The target is MutT, a bacterial protein annotated as a DNA mismatch repair protein, and the binder is a nanobody. Every structure and every effect on binding here is a computed prediction, and nothing has been measured.

Target: MRELHGEETSAGGVVWHQGRVLVLRNFRGEYIFPKGHIEAGETPPEAALREVAEESGLAATIISPLPDTTYSYQRVHGGTQEKRVIWFNMEAISDQIAVDGVEIRWGSFMSPWEAQRRLTHALDRQLLDQSTIAMQKR

Starting design: QVQLQESGGGLVQPGGSLRLSCAASGTGASLKYMGWYRQAPGKERELVASILRKDRTSYAESVEGRFTISRDNVKNTLYLQMNSLKPEDTAMYYCRDLIKQSWGQGTQVTVSS

The two are predicted to dock like this:
């Protein structure tokens, strides 16, 4: 009973503009980075760029890959569900955010310091550390 | 297999105008998420204008107010109207599908007196 839907791969971006990083707030009140499911026929970079555009209204350029995040959770009927997110560092041309208003209620560019305090999930905070190091090597 | 072909470049005096075109063709050709990049001699390509779903546009600070990106989905053509051109706008200009990450071959814009 695990097969149909346990394996999900998403892609997303840590999006920078002028030293600040994009953080979104979803309808559950969580502070997150833009991401979403990879659609049939998409590569992970294509999905990440599309999700950034759809959720934040921003055009971005991929700068470098970031480490994937993975986690597991238990389904109601007892199976373990694996979820994987493929991440990319990105640079946005502007900071003119337009959120989708359905899944995402708000977005802002903020300092990495403020983002660390705001991000809801430890995995996203760890990802931000990796992204900050990678962007400094430029 | 998206193919992009730029045209409309040329030599122009400071203060002049040019309109660049980018014809898109091939399987999966779409103008949903498009941009114009430029590359000046000795520099990396930089994104100068983008147009996303619902005609949402964004511009680099250096060209905002002077350049206008638009598209014609019937002709499957992307445009960049460039006004008040300056010598620093001299570059090879490329259109790009921002999601498929495909490039055109480029068209040269040279601004000099």
């Amino acid at each position: 009973m695990r097969e149909l839907h346990g394996e999900e791969t998403s892609a997303g971006g840590v999006v920078w503009h002028q030293g600040r990083v994009l953080v979104l707030r979803n309808f559950r009140g969580e502070y997150i980075f833009p991401k979403g499911h990879i659609e049939a026929g998409e590569t992970p970079p294509e999905a990440a760029l599309r999700e950034v555009a759809e959720e934040s209204g921003l055009a971005a350029t991929i700068i470098s890959p970031l480490p994937d995040t993975t986690y597991s959770y238990q389904r109601v009927h007892g199976g373990t569900q694996e979820k994987r997110v493929i991440w990319f560092n990105m640079e946005a041309i502007s900071d003119q955010i337009a959120v989708d208003g359905v899944e995402i209620r708000w977005g802002s560019f903020m300092s990495p310091w403020e983002a660390q305090r705001r991000l809801t999930h430890a995995l996203d905070r760890q990802l931000l550390d990796q992204s900050t190091i990678a962007m400094q090597k430029r | 297999q998206v193919q992009l072909q730029e045209s409309g470049g040329g030599l122009v005096q400071p203060g002049g105008s040019l309109r660049l075109s980018c014809a898109a063709s091939g399987t999966g050709a779409s103008l949903k998420y498009m941009g114009w990049y430029r590359q000046a001699p000795g520099k990396e390509r930089e994104l100068v204008a983008s147009i996303l779903r619902k005609d949402r546009t964004s511009y680099a600070e250096s060209v905002e107010g002077r350049f206008t990106i638009s598209r014609d989905n019937v002709k499957n053509t992307l445009y960049l109207q460039m006004n008040s051109l300056k010598p620093e706008d001299t570059a090879m200009y490329y259109c790009r599908d921002l999601i498929k990450q495909s490039w055109g071959q480029g068209t040269q814009v040279t601004v000099s007196s």

Residues are numbered sequentially along each chain, not by an antibody scheme. The binder starts with CDR3 against a target helix: I99 packs on E46, L49 and R50, K100 forms a salt bridge with E46, and Q101 rests on L49. Binder Y33 and R53 meet A53 and E54 further along that helix. In CDR2, L52 covers target L58 and A59, while R56 hydrogen-bonds to the backbone of target G57 and Q96. The framework reaches target T61 and I93.

Each round alters the binder and is compared with the reference, the best design so far.

Round 1. Would L to A at position 52, R to K at 56 and Y to N at 59 tighten or loosen the grip?

Result: Loosen it greatly, the prediction says. No reliable pose emerges. Alanine offers less surface to target L58 and A59, and lysine has fewer hydrogen-bond donors than arginine, so either could contribute.

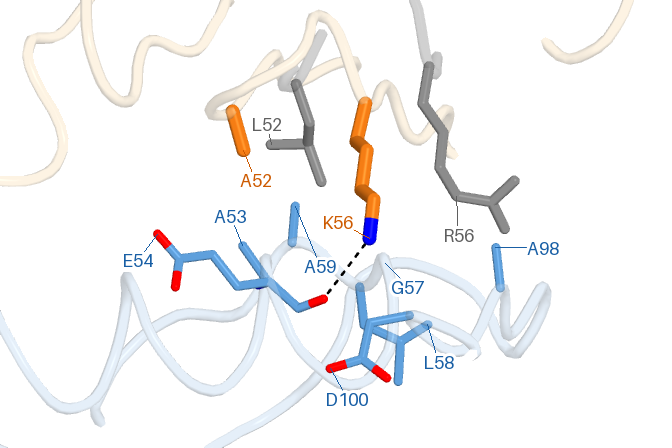
Binder R56K and L52A near target G57, L58 and A59, with old side chains gray, new ones orange and target residues blue. The close-ups each come from a single predicted structure, whose polar contacts are dashed; the text follows the consensus of the predictions, so the two can differ.

Round 2. True or false: L to S at position 52 with R to Y at 53 would outperform the reference?

Result: False, it is predicted to underperform badly. The substitutions replace leucine's packing on target L58 and A59 and arginine's hydrogen bond to the E54 backbone. With the pose uncertain, neither can be singled out.

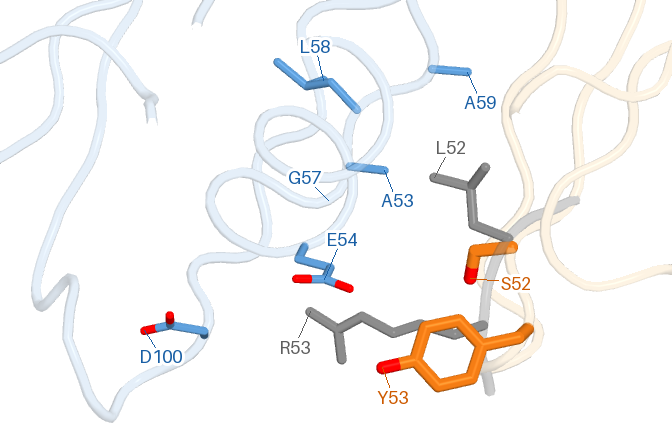
R53Y and L52S overlaid on the earlier pose, beside target E54, L58 and A59.

Round 3. Are R to I at position 56, S to D at 58 and L to F at 98 expected to enhance or reduce affinity?

Result: Expected to enhance it, and this becomes the reference. Binder F98 packs on target A59 and I93, where leucine only grazed the surface, and D58 hydrogen-bonds to target Q96. Together these may outweigh losing the contacts of binder R56 and the bond from binder Y37 to target T61.

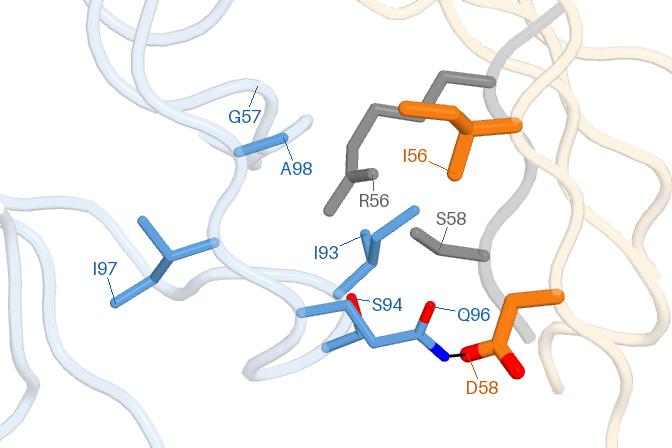
R56I and S58D near target G57, S94, Q96 and A98.

Round 4. What is the expected outcome of L to S at position 52 with D to H at 58?

Result: Binding is likely much impaired. The aspartate that bonded to target Q96 is gone, as is leucine's now light touch on G57 and A59. The model cannot place the binder with confidence.

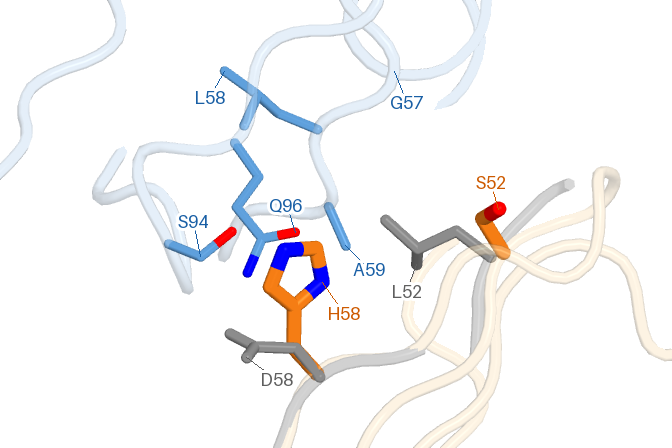
D58H and L52S overlaid on the earlier pose, near target G57, A59 and Q96.

Round 5. Would S to R at position 50, R to Y at 53, I to T at 56 and Q to F at 101 change binding?

Result: Yes, it is predicted to be far weaker, with no dependable pose. A long, charged arginine may fit poorly where serine brushed target I93, though glutamine's packing on target L49 is also at stake.

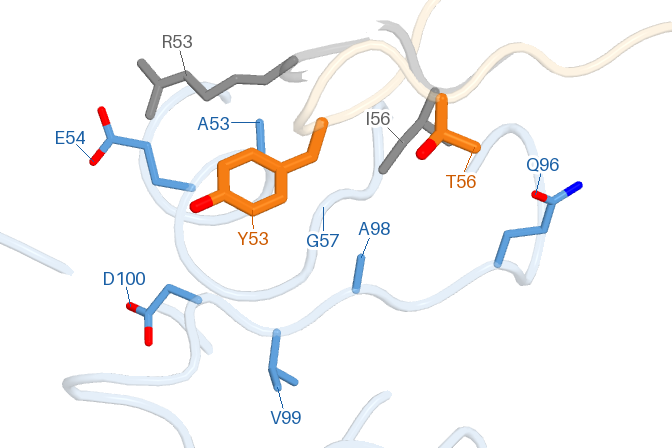
R53Y and I56T overlaid on the earlier pose, near target E54, G57 and A98.

Round 6. Do Y to H at position 33, R to K at 53, D to N at 58 and F to W at 98 push affinity up or down?

Result: Sharply down, in the model. The residues contacting target A53, Q96, A59 and I93 all change at once, and no clear pose survives to show which matters most.

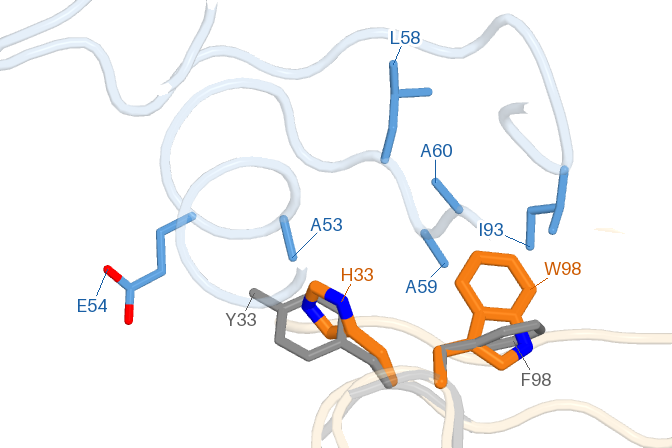
F98W and Y33H overlaid on the earlier pose, by target A53, A59 and I93.

Round 7. Would R to Y at position 53, I to N at 56 and D to H at 58 tighten or loosen the hold?

Result: The forecast is a much looser hold, and the placement is unreliable. Of the three old side chains, only aspartate had a firm contact, with target Q96, so the contacts explain little.

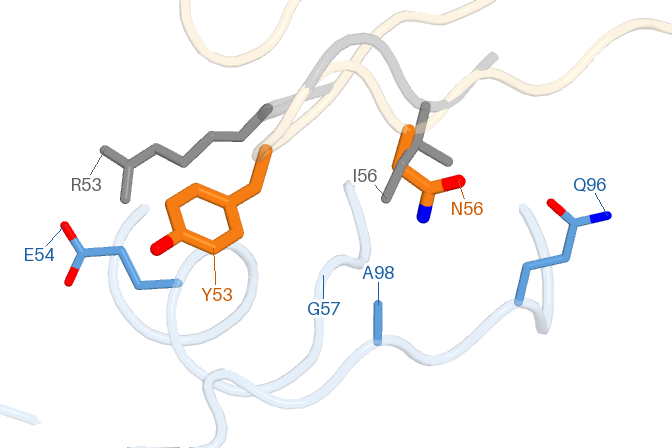
R53Y and I56N near target E54, G57 and A98.

Round 8. True or false: A to S at position 29, I to R at 56, D to Q at 58 and F to L at 98 would beat the reference?

Result: False, predicted binding is weaker. The binder shifts, with R56 packing on target A98 and Q58 reaching the G57 backbone and I93. These gains apparently fail to cover the cost: binder L98 only skims target L49 and A59, and K100 stops packing on target E46. Position 29 stays clear of the interface.

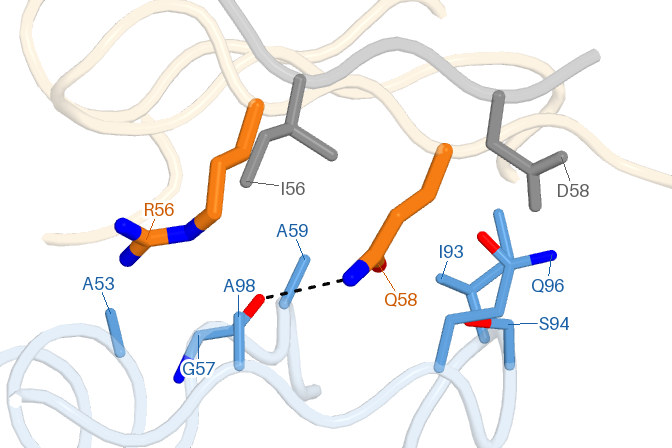
D58Q and I56R near target G57, I93, Q96 and A98.

Round 9. Should S to K at position 50 with R to K at 53 enhance or reduce affinity?

Result: A large reduction is expected, without a trustworthy pose. Position 53 keeps its charge and had little contact with target E54, so suspicion falls on the new charge beside hydrophobic target I93.

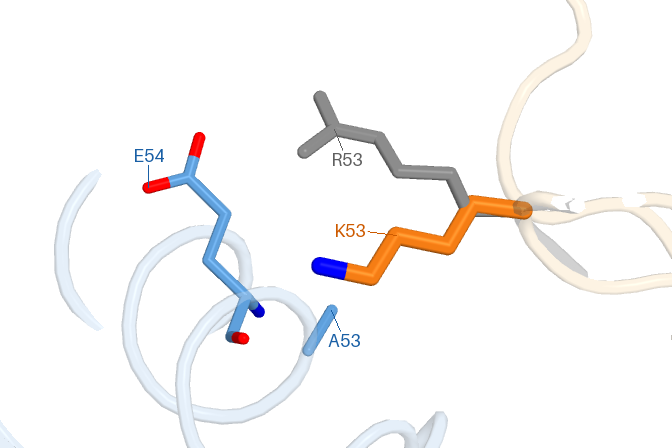
R53K overlaid on the earlier pose, next to target A53 and E54.

Round 10. How are T to P at position 57, R to K at 96 and F to L at 98 expected to fare?

Result: Likely far worse than the reference. Binder P57 makes no lasting contact, and K96 grazes target T61 as arginine did. The pose moves, bringing binder L52 onto target G57 and L58, and binder D58 to target S94. Leucine again fails to match the ring's packing on A59 and I93, a plausible part of the loss.

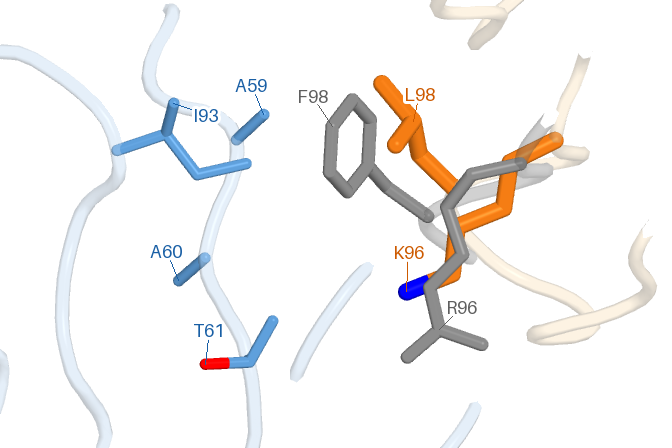
F98L and R96K by target A59, T61 and I93.

Round 11. Would D to N at position 58 with F to M at 98 make any difference to binding?

Result: Yes, the model has it binding much more weakly. In a shifted pose, asparagine trades the bond to target Q96 for bonds to S94 and the G57 backbone. Methionine keeps target A59 but loses I93, suggesting that a flexible chain spans this patch less well than a flat ring.

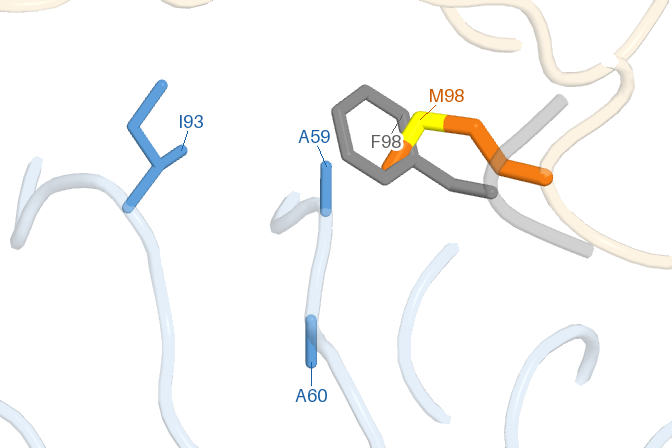
F98M beside target A59, A60 and I93.

Round 12. Which way do Y to F at position 33 and R to P at 53 move affinity?

Result: Steeply down, by prediction, leaving no convincing pose. The residue on target A53 loses only its hydroxyl, while proline constrains the CDR2 backbone near target E54. Proline is the more drastic change, but it is not tested alone.

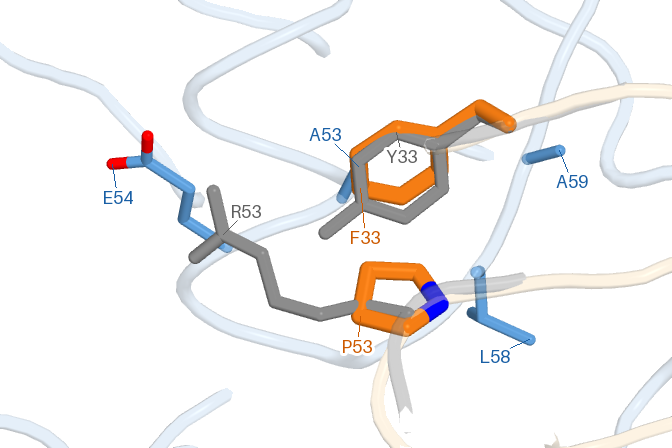
Y33F and R53P overlaid on the earlier pose, near target A53 and E54.

Round 13. Would Y to F at position 33, S to M at 50, F to W at 98 and K to R at 100 tighten or loosen the grip?

Result: Loosen it a great deal, as modelled, with the pose unresolved. Arginine could in principle keep the salt bridge to target E46. Methionine and tryptophan both add bulk near target I93 and may crowd it.

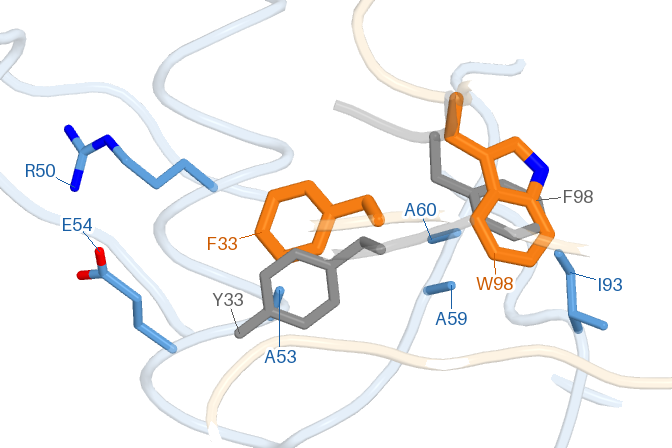
F98W and Y33F near target A53, A59 and I93.

Round 14. True or false: S to D at position 50, R to L at 53, T to N at 57 and D to E at 58 would outdo the reference?

Result: False, it is expected to fall far short. No firm placement is found. Putting a charge by target I93 or lengthening the side chain that bonded to target Q96 could each be costly.

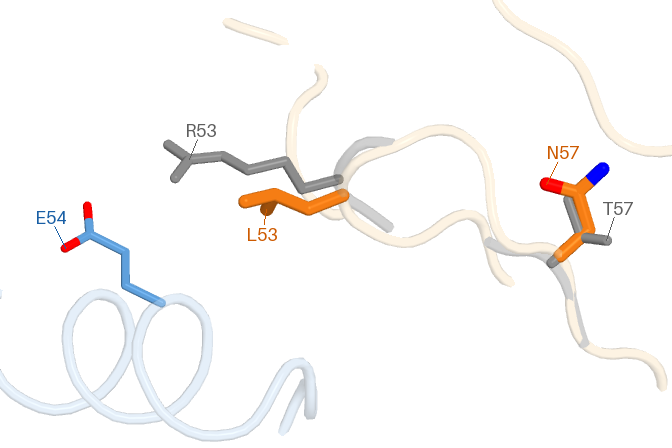
R53L and T57N overlaid on the earlier pose, with target E54.

Round 15. Are Y to V at position 33, R to Y at 53, D to H at 58 and R to W at 96 likely to enhance or reduce affinity?

Result: Enhancement is predicted, and this is the new reference. Binder V33 sits on target A59, while Y53 packs on E54 and takes over A53 from the old Y33. Binder H58 both bonds to and packs on target Q96, F98 extends to target T61, and W96 makes no stable contact. Tyrosine and histidine appeared together in round 7 without success, so shrinking position 33 may be what makes room for the new ring.

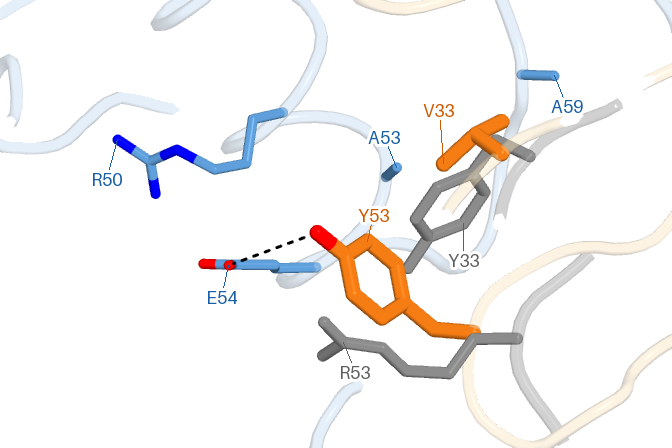
R53Y and Y33V by target A53, E54 and A59.

Round 16. What outcome is expected from S to D at position 50, Y to F at 53, F to W at 98 and I to L at 99?

Result: Binding is likely to suffer heavily, and the pose becomes uncertain. Three substitutions look conservative, but they alter the packing on target A53 and E54, on A59, T61 and I93, and on E46 and R50. Aspartate again puts a charge near I93.

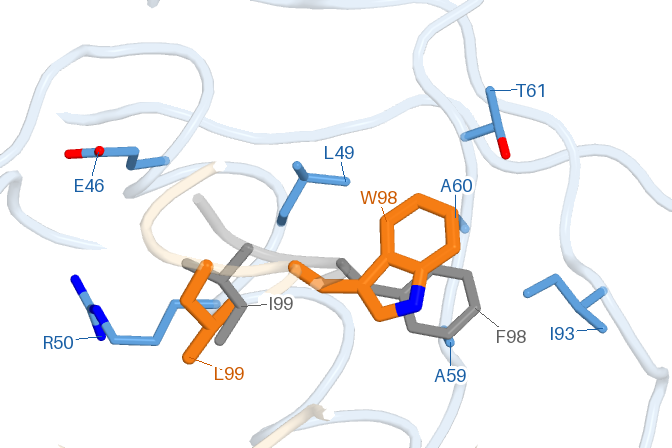
F98W and I99L near target E46, R50, A59 and I93.

Round 17. Would L to S at position 52 with W to R at 96 leave the binder binding any differently?

Result: Yes, more strongly in the prediction, and both are kept. Serine swaps packing on target L58 and A59 for a hydrogen bond to the G57 backbone. Binder I56 now packs on target A98, and the restored R96 lightly touches target T61. The round 4 variant differs from this one only at positions 33 and 53, which suggests that serine needs the rearranged packing there.

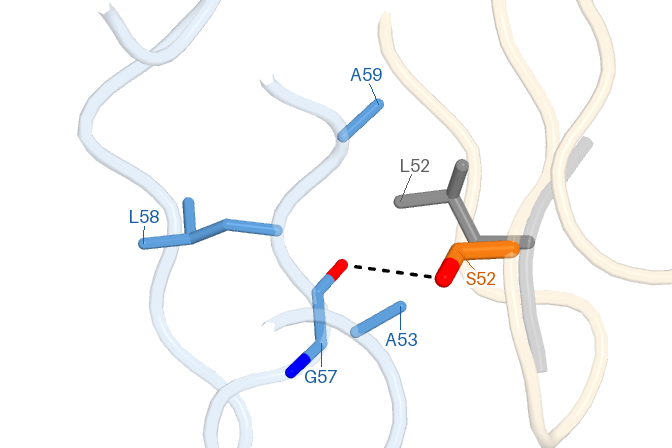
L52S beside target G57, L58 and A59.

This design is the best overall, predicted to bind far better than the start through a confidently modelled interface. It carries V33, S52, Y53, I56, H58 and F98.

Final design: QVQLQESGGGLVQPGGSLRLSCAASGTGASLKVMGWYRQAPGKERELVASISYKDITHYAESVEGRFTISRDNVKNTLYLQMNSLKPEDTAMYYCRDFIKQSWGQGTQVTVSS

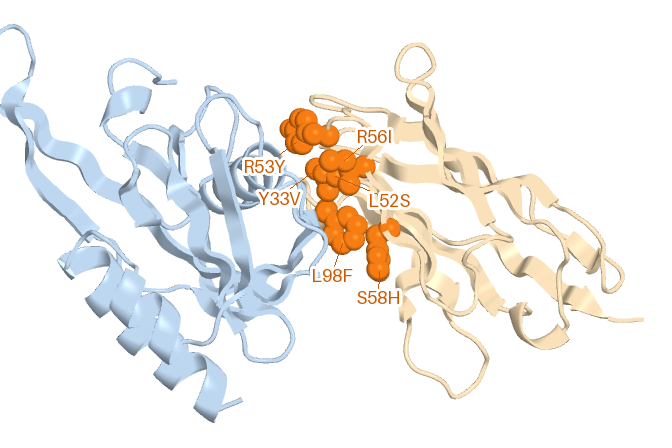
The final complex, with the target pale blue, the binder pale orange and side chains that differ from the start as orange spheres.

So what does this target want? The predictions favor phenylalanine at binder position 98, spanning target A59, T61 and I93. Every variant that replaces it with leucine, methionine or tryptophan does worse, though always alongside other substitutions. They also favor keeping binder I99, K100 and Q101 on the target helix, with hydrophobic packing and a positive charge for E46, and binder L47 on target I93.

Nearby, the favored residues come as a set: a small hydrophobic V33 on target A59, an aromatic Y53 on target A53 and E54, and a small polar S52 bonding to the target G57 backbone. Along the target's loop, binder I56 packs on A98, H58 ends up against S94, and K54 bonds to the backbone of D100.

The predictions argue against larger or charged residues at binder position 50, and give no support to proline at 53 or 57, although none is tested alone. They also discourage adding S52, Y53 or H58 while the bulky Y33 remains.